# Side-chain swaps in a minibinder against a DUF736 domain-containing protein

The binder covers a patch of β-strands and bordering loops on a DUF736 domain-containing protein from Alphaproteobacteria. Proline, glycine and isoleucine give this surface a nonpolar region, accompanied by a threonine- and serine-bearing turn, an acidic loop and the amino terminus.

Target sequence: MSAIGYVTHNEERGTYKGTLRTLTIATGIELVPNGEKTDERQPDFRIFTDERTEIGAGWHRKGKTSGRPYVSLTFAAPELGPRKLYANLGPAAGQDDPAVFAIIWNPEG

The 88-residue minibinder meets this surface mainly through its second and third helices.

Starting design: DIQDLIRFLRRLLRRLAGGLTQQQQRQDQRLEFRIDFAANMAAEPAYHHQTAEYLTEALRNFVRRRGRTAGLQEALREFERMVRRFLQ

Co-folded model of the target and the binder:
Amino acid sequence: MSAIGYVTHNEERGTYKGTLRTLTIATGIELVPNGEKTDERQPDFRIFTDERTEIGAGWHRKGKTSGRPYVSLTFAAPELGPRKLYANLGPAAGQDDPAVFAIIWNPEG
Amino acid sequence: DIQDLIRFLRRLLRRLAGGLTQQQQRQDQRLEFRIDFAANMAAEPAYHHQTAEYLTEALRNFVRRRGRTAGLQEALREFERMVRRFLQ
Repeated sequence: MSAIGYVTHNEERGTYKGTLRTLTIATGIELVPNGEKTDERQPDFRIFTDERTEIGAGWHRKGKTSGRPYVSLTFAAPELGPRKLYANLGPAAGQDDPAVFAIIWNPEG
Repeated sequence: DIQDLIRFLRRLLRRLAGGLTQQQQRQDQRLEFRIDFAANMAAEPAYHHQTAEYLTEALRNFVRRRGRTAGLQEALREFERMVRRFLQ
């Protein structure tokens, strides 16, 4: 399974809204630009559920070999247990809408 | 080797270049973007399984959208064989 969720980019607002879906988790999520960022180590996005609980963060990255942009993601919540869930946000492979992005799980962080 | 999968797809795109309609250019550009994203994932061995699955989904979609010509269907079958060997 290559994707654990799909989100749609709203270019005007800079948000990504969709779902995170694993075997045990199914929730709506939104990545919201972090207007409070003052330091490169701080996230570029904060991730919220439909209930407005913050569950994660995202950072703009560039691929070392291609130079193409992507977003790295972390998720942390009691429902996920003690470990953070790591993923990348990239173009959805199985369809053509350029606004749709896939959340690709990184099993080793 | 995951780089063999990536090289295969890049060669496929080079073979298709030339005389393209606007729609074909868009489809080829989309596949190229997905290949480039996958190449970033491939830098980490932990992502190799996901990278192979991602590339397979991308190529299946490409063949569906670009046109199910005999040549593209054959390329997809060859790629799927390579993925099976890689994941073995």

All structures and outcomes described here are computed predictions, and none comes from an experiment. Each design makes one swap in the working design, the best-ranked sequence so far, and is compared with it.

## Design 1: F37I

Binder F37, on helix 2, rests against target Y70, N88, L89, G90, P91 and I104. Introducing F37I is predicted to lower binding sharply, so phenylalanine stays. The variant cannot be placed reliably on the target. A shorter, branched side chain probably cannot cover the strands as the flat ring does.

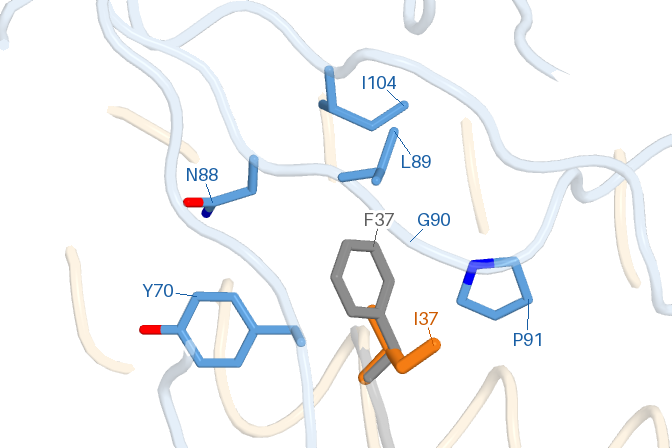
F37I overlaid on the earlier pose, with the old side chain gray, the new one orange, and target Y70, N88–P91 and I104 blue. In every panel, a dashed line is a polar contact in that particular model; the text counts only contacts that most of the models share.

## Design 2: Y54F

On helix 3, binder Y54 hydrogen-bonds to the backbone of target P91 and touches A93 and I104. The prediction for Y54F: binding falls steeply, and tyrosine is retained. No dependable binding arrangement emerges. Since only the hydroxyl is removed, its hydrogen bond is likely an important anchor.

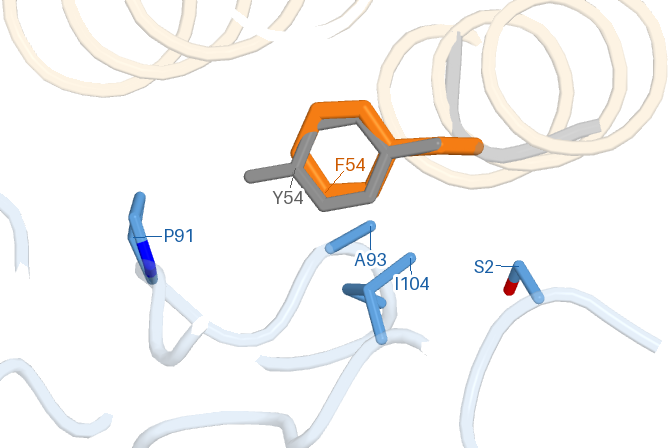
Y54F overlaid on the earlier pose, near target P91, A93 and I104.

## Design 3: N40D

Binder N40, on helix 2, touches target G63 and hydrogen-bonds to T65 and S66. For predicted binding, N40D is highly beneficial, and it enters the working design. Aspartate bonds to the backbone of both T65 and S66, as well as the S66 side chain. A carboxylate plausibly suits this turn because both oxygens can accept hydrogen bonds from its amide and hydroxyl groups.

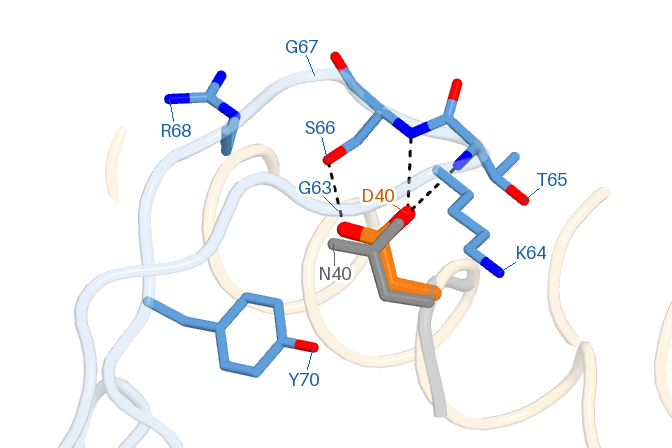
N40D beside target G63–R68 and Y70.

## Design 4: R34W

Binder R34, on helix 2, lies against target P91 and hydrogen-bonds to the A92 and Q95 backbone. Compared with the working design, R34W is predicted to reduce affinity and is set aside. Tryptophan touches P91 and A93 without those bonds, while binder E57 and N61 lose contact with target G94. The bulky ring may disturb how helix 3 meets this loop.

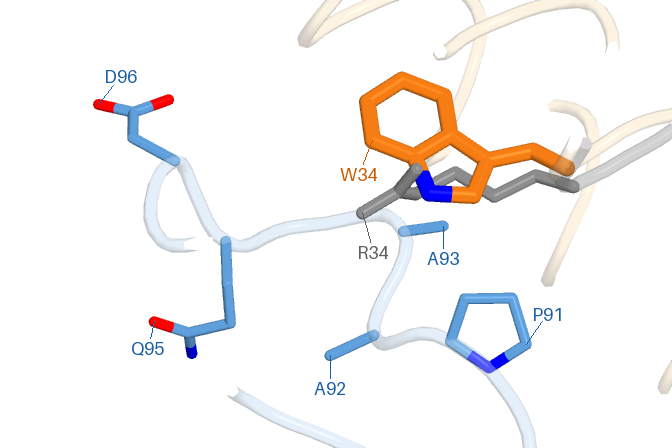
R34W beside target P91–A93, Q95 and D96.

## Design 5: A46F

Early in helix 3, binder A46 touches target E108. Introducing A46F is expected to leave binding about the same, so alanine remains. The ring also reaches target P107, but binder Y47 loses that contact, suggesting an even trade.

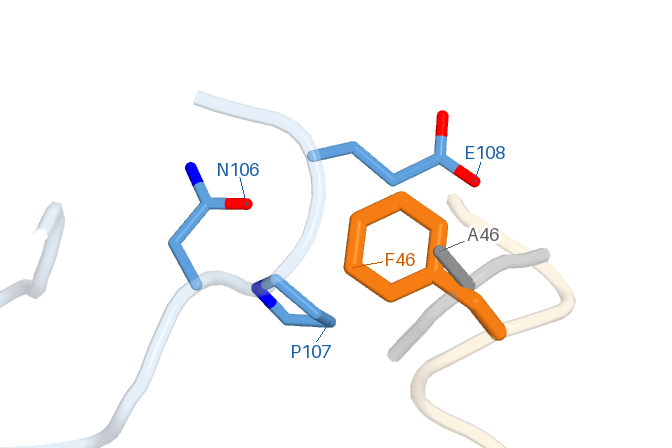
A46F beside target N106, P107 and E108.

## Design 6: D40T

Binder D40 hydrogen-bonds to the target turn at T65 and S66. The prediction for D40T: binding drops sharply, and aspartate stays. The variant's placement is too uncertain to assign contacts. Threonine, neutral and branched close to the backbone, probably cannot reproduce the carboxylate's bonding pattern.

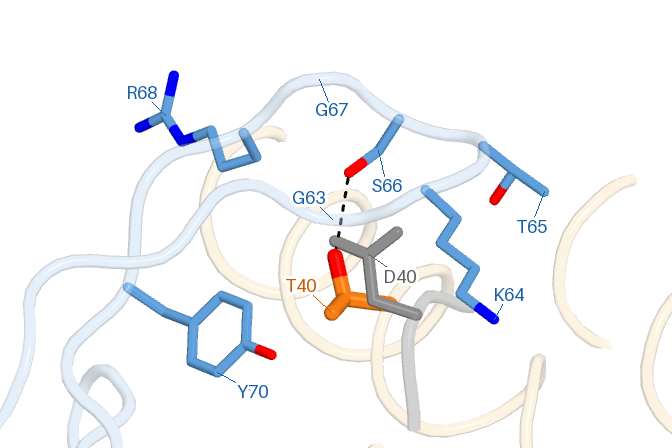
D40T beside target G63–R68 and Y70.

## Design 7: E53I

Binder E53, on helix 3, only grazes target M1 and S2. For modelled binding, E53I is beneficial, and it is carried forward. Isoleucine settles against both residues, and binder F37 regains a contact with target Y70 that was lost in design 3. A nonpolar side chain likely makes a better neighbor for methionine than glutamate does.

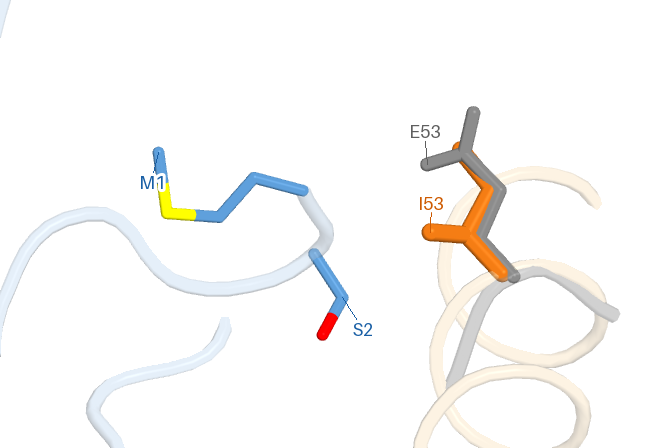
E53I beside target M1 and S2.

## Design 8: R34L

Binder R34 still touches target P91 and bonds to the A92 and Q95 backbone. Compared with the working design, R34L is predicted to enhance affinity and is adopted. Leucine contacts P91 and A93, while binder R30 takes over both backbone bonds. Tryptophan reaches the same two residues in design 4, so the advantage may lie in leucine's smaller size and this handover, although the designs also differ at position 53.

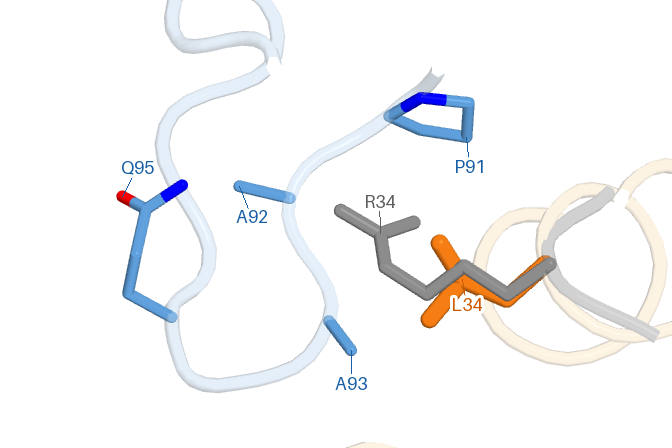
R34L beside target P91–A93 and Q95.

## Design 9: F33T

Binder F33, on helix 2, leans on target R68 and P91. Introducing F33T is predicted to leave binding essentially intact, and the working design is unchanged. Threonine scarcely reaches either residue, while binder Q27 gains a hydrogen bond to target D96. Either the ring contributes little or the new bond may offset its loss.

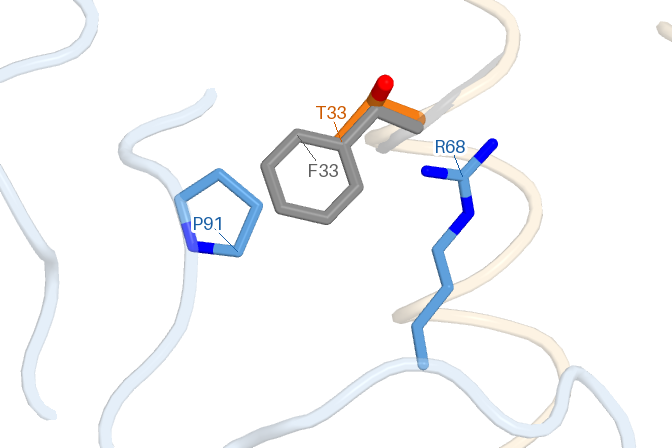
F33T beside target R68 and P91.

## Design 10: D40A

Binder D40 sits against target G63 and bonds to T65 and S66. The prediction for D40A: binding weakens greatly, so the swap is dropped. Alanine touches only target R68 and makes no hydrogen bonds to the turn. Together with the asparagine and threonine results, this points to a need for aspartate's charge and geometry.

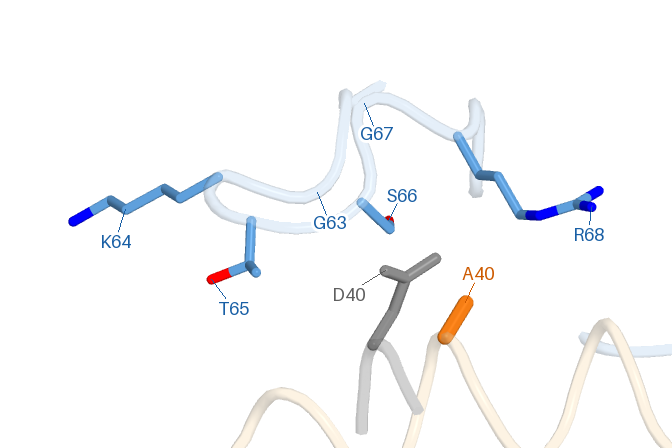
D40A beside target G63–R68.

## Design 11: R30Q

Binder R30, on helix 2, now hydrogen-bonds to the backbone of target A92 and Q95. For computed binding, R30Q is very harmful, and arginine is kept. Glutamine touches target P98 instead, and binder Q50 loses contact with target I104 and P107. With leucine at position 34, the binder probably depends on R30's long reach and hydrogen-bond donors to hold this loop.

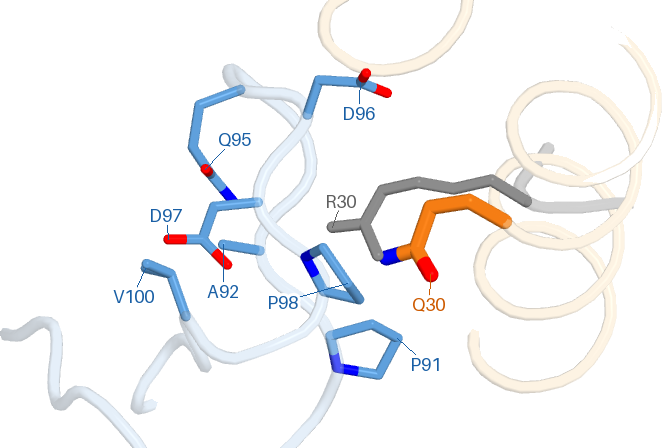
R30Q beside target A92 and Q95–P98.

## Design 12: Y47M

Binder Y47, on helix 3, hydrogen-bonds to target N88 and also contacts I104, W105 and N106. Compared with the working design, Y47M is predicted to enhance affinity and is carried forward. Methionine keeps only the W105 and N106 contacts, but binder Q50 gains a hydrogen bond to the W105 backbone. The flexible side chain may let the helix sit more favorably along this strand.

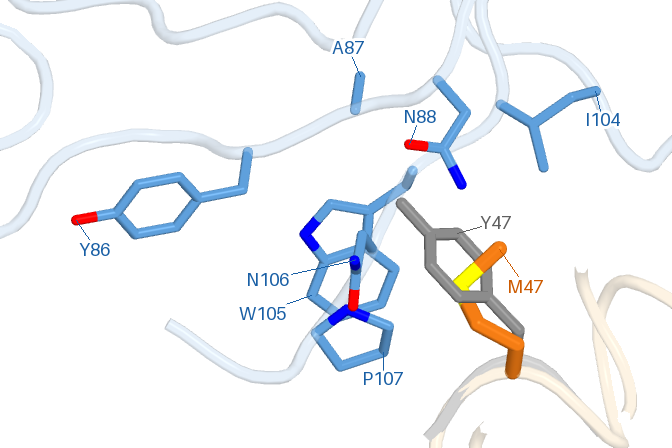
Y47M beside target N88 and I104–P107.

## Design 13: A39L

Binder A39, on helix 2, touches target T65. Introducing A39L is expected to leave binding much as it is, so alanine stays. Leucine finds no additional partner, and its extra carbons probably remain largely in solvent.

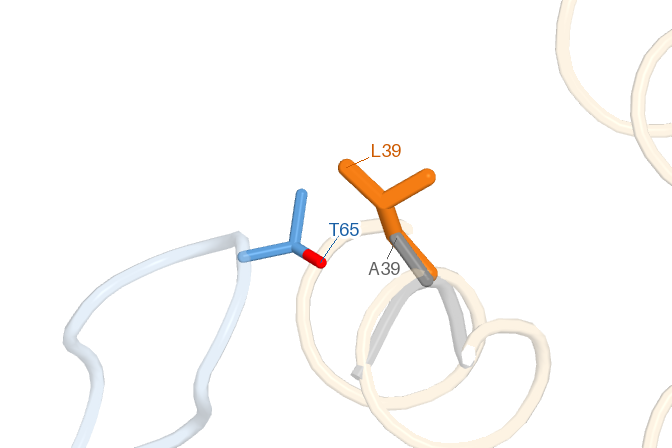
A39L beside target T65.

## Design 14: E44N

Binder E44, in the loop between helices 2 and 3, hydrogen-bonds to target N106. The prediction for E44N: binding holds about steady, and the swap is not adopted. Asparagine also bonds to N106, suggesting that a negative charge is unnecessary here.

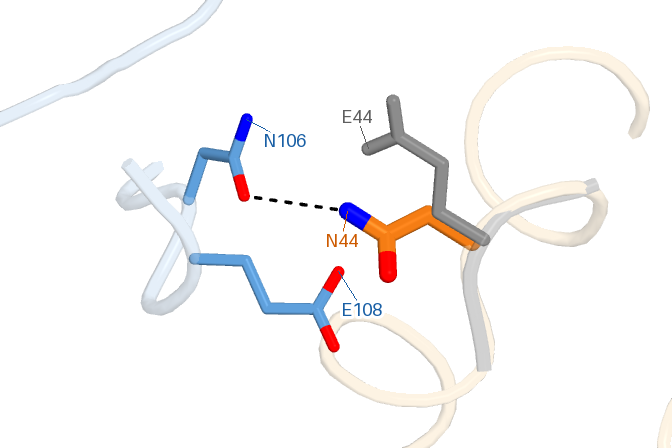
E44N beside target N106 and E108.

## Design 15: E44R

This swap reverses the charge of binder E44, the partner of target N106. For predicted binding, E44R is inconsequential, and glutamate remains. Arginine merely brushes target N106 and G109, so the hydrogen bond itself appears dispensable.

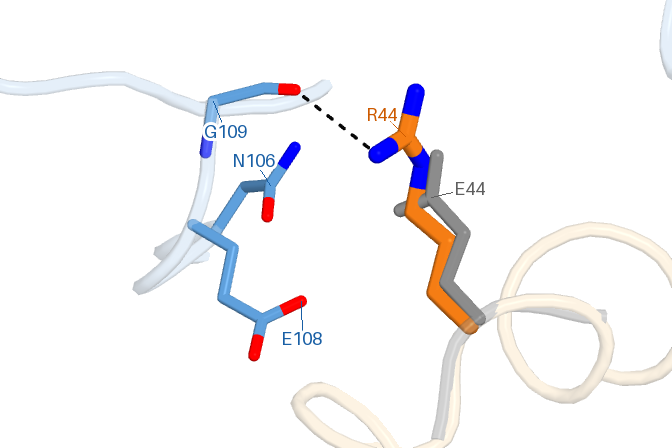
E44R beside target N106, E108 and G109.

## Design 16: E44D

Here the binder side chain that reaches target N106 keeps its charge but loses one carbon. Compared with the working design, E44D is predicted to roughly preserve affinity and is not taken up. Aspartate makes only glancing contact with N106, again suggesting that this position contributes little.

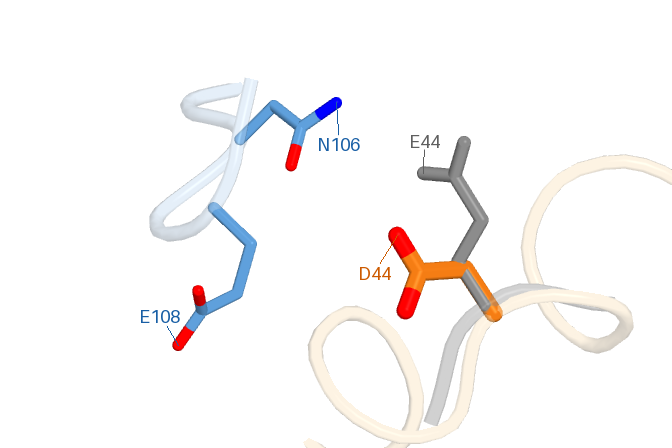
E44D beside target N106 and E108.

## Design 17: D36S

Binder D36, on helix 2, touches target S66 and forms a salt bridge with R68. Introducing D36S is predicted to leave binding about level, so aspartate is retained. Serine hydrogen-bonds to R68, which may be compensation enough, since salt bridges exposed to water often add little net stability.

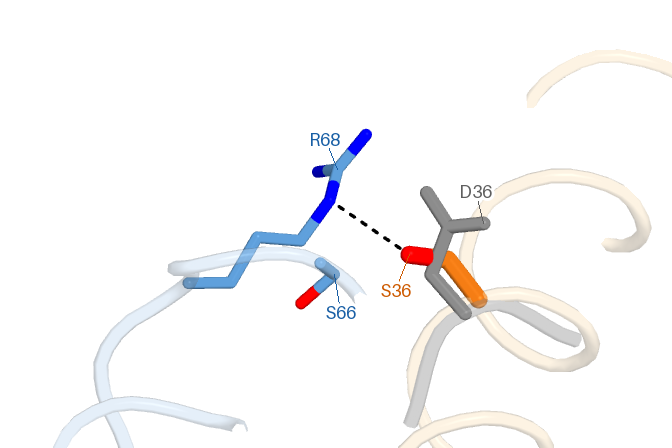
D36S beside target S66 and R68.

## The resulting design: R34L, N40D, Y47M and E53I

Design 12 is the best overall. It carries these four swaps and is predicted to bind far better than the starting design.

Final sequence: DIQDLIRFLRRLLRRLAGGLTQQQQRQDQRLEFLIDFAADMAAEPAMHHQTAIYLTEALRNFVRRRGRTAGLQEALREFERMVRRFLQ

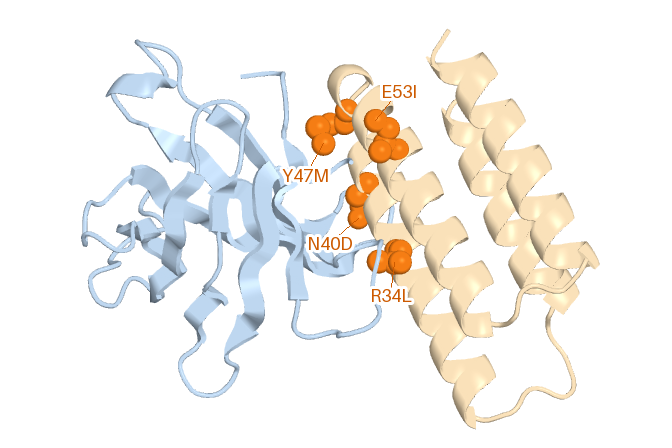
The final complex, with the target pale blue, the binder pale orange and the side chains that differ from the start as orange spheres.

## What this target wants from a binder

The predictions favor a broad aromatic ring at binder position 37 over the target's strands, supported by three side chains that hydrogen-bond to the target backbone. These are aspartate at 40 for the T65–S66 turn, tyrosine at 54 for P91, and arginine at 30 for A92 and Q95. Even similar replacements, such as asparagine at 40 or phenylalanine at 54, carry a large predicted cost.

Around these anchors, the predictions favor medium-sized nonpolar residues in the binder: leucine at 34, methionine at 47 and isoleucine at 53. Positions 33, 36, 39, 44 and 46 tolerate the swaps tried, without clear gain.

The predictions argue against isoleucine at 37, tryptophan at 34, and swaps that give up an anchor's hydrogen-bonding group, including glutamine at 30 and threonine or alanine at 40. On this surface, a close fit and well-placed bonds to the backbone appear to matter more than added bulk.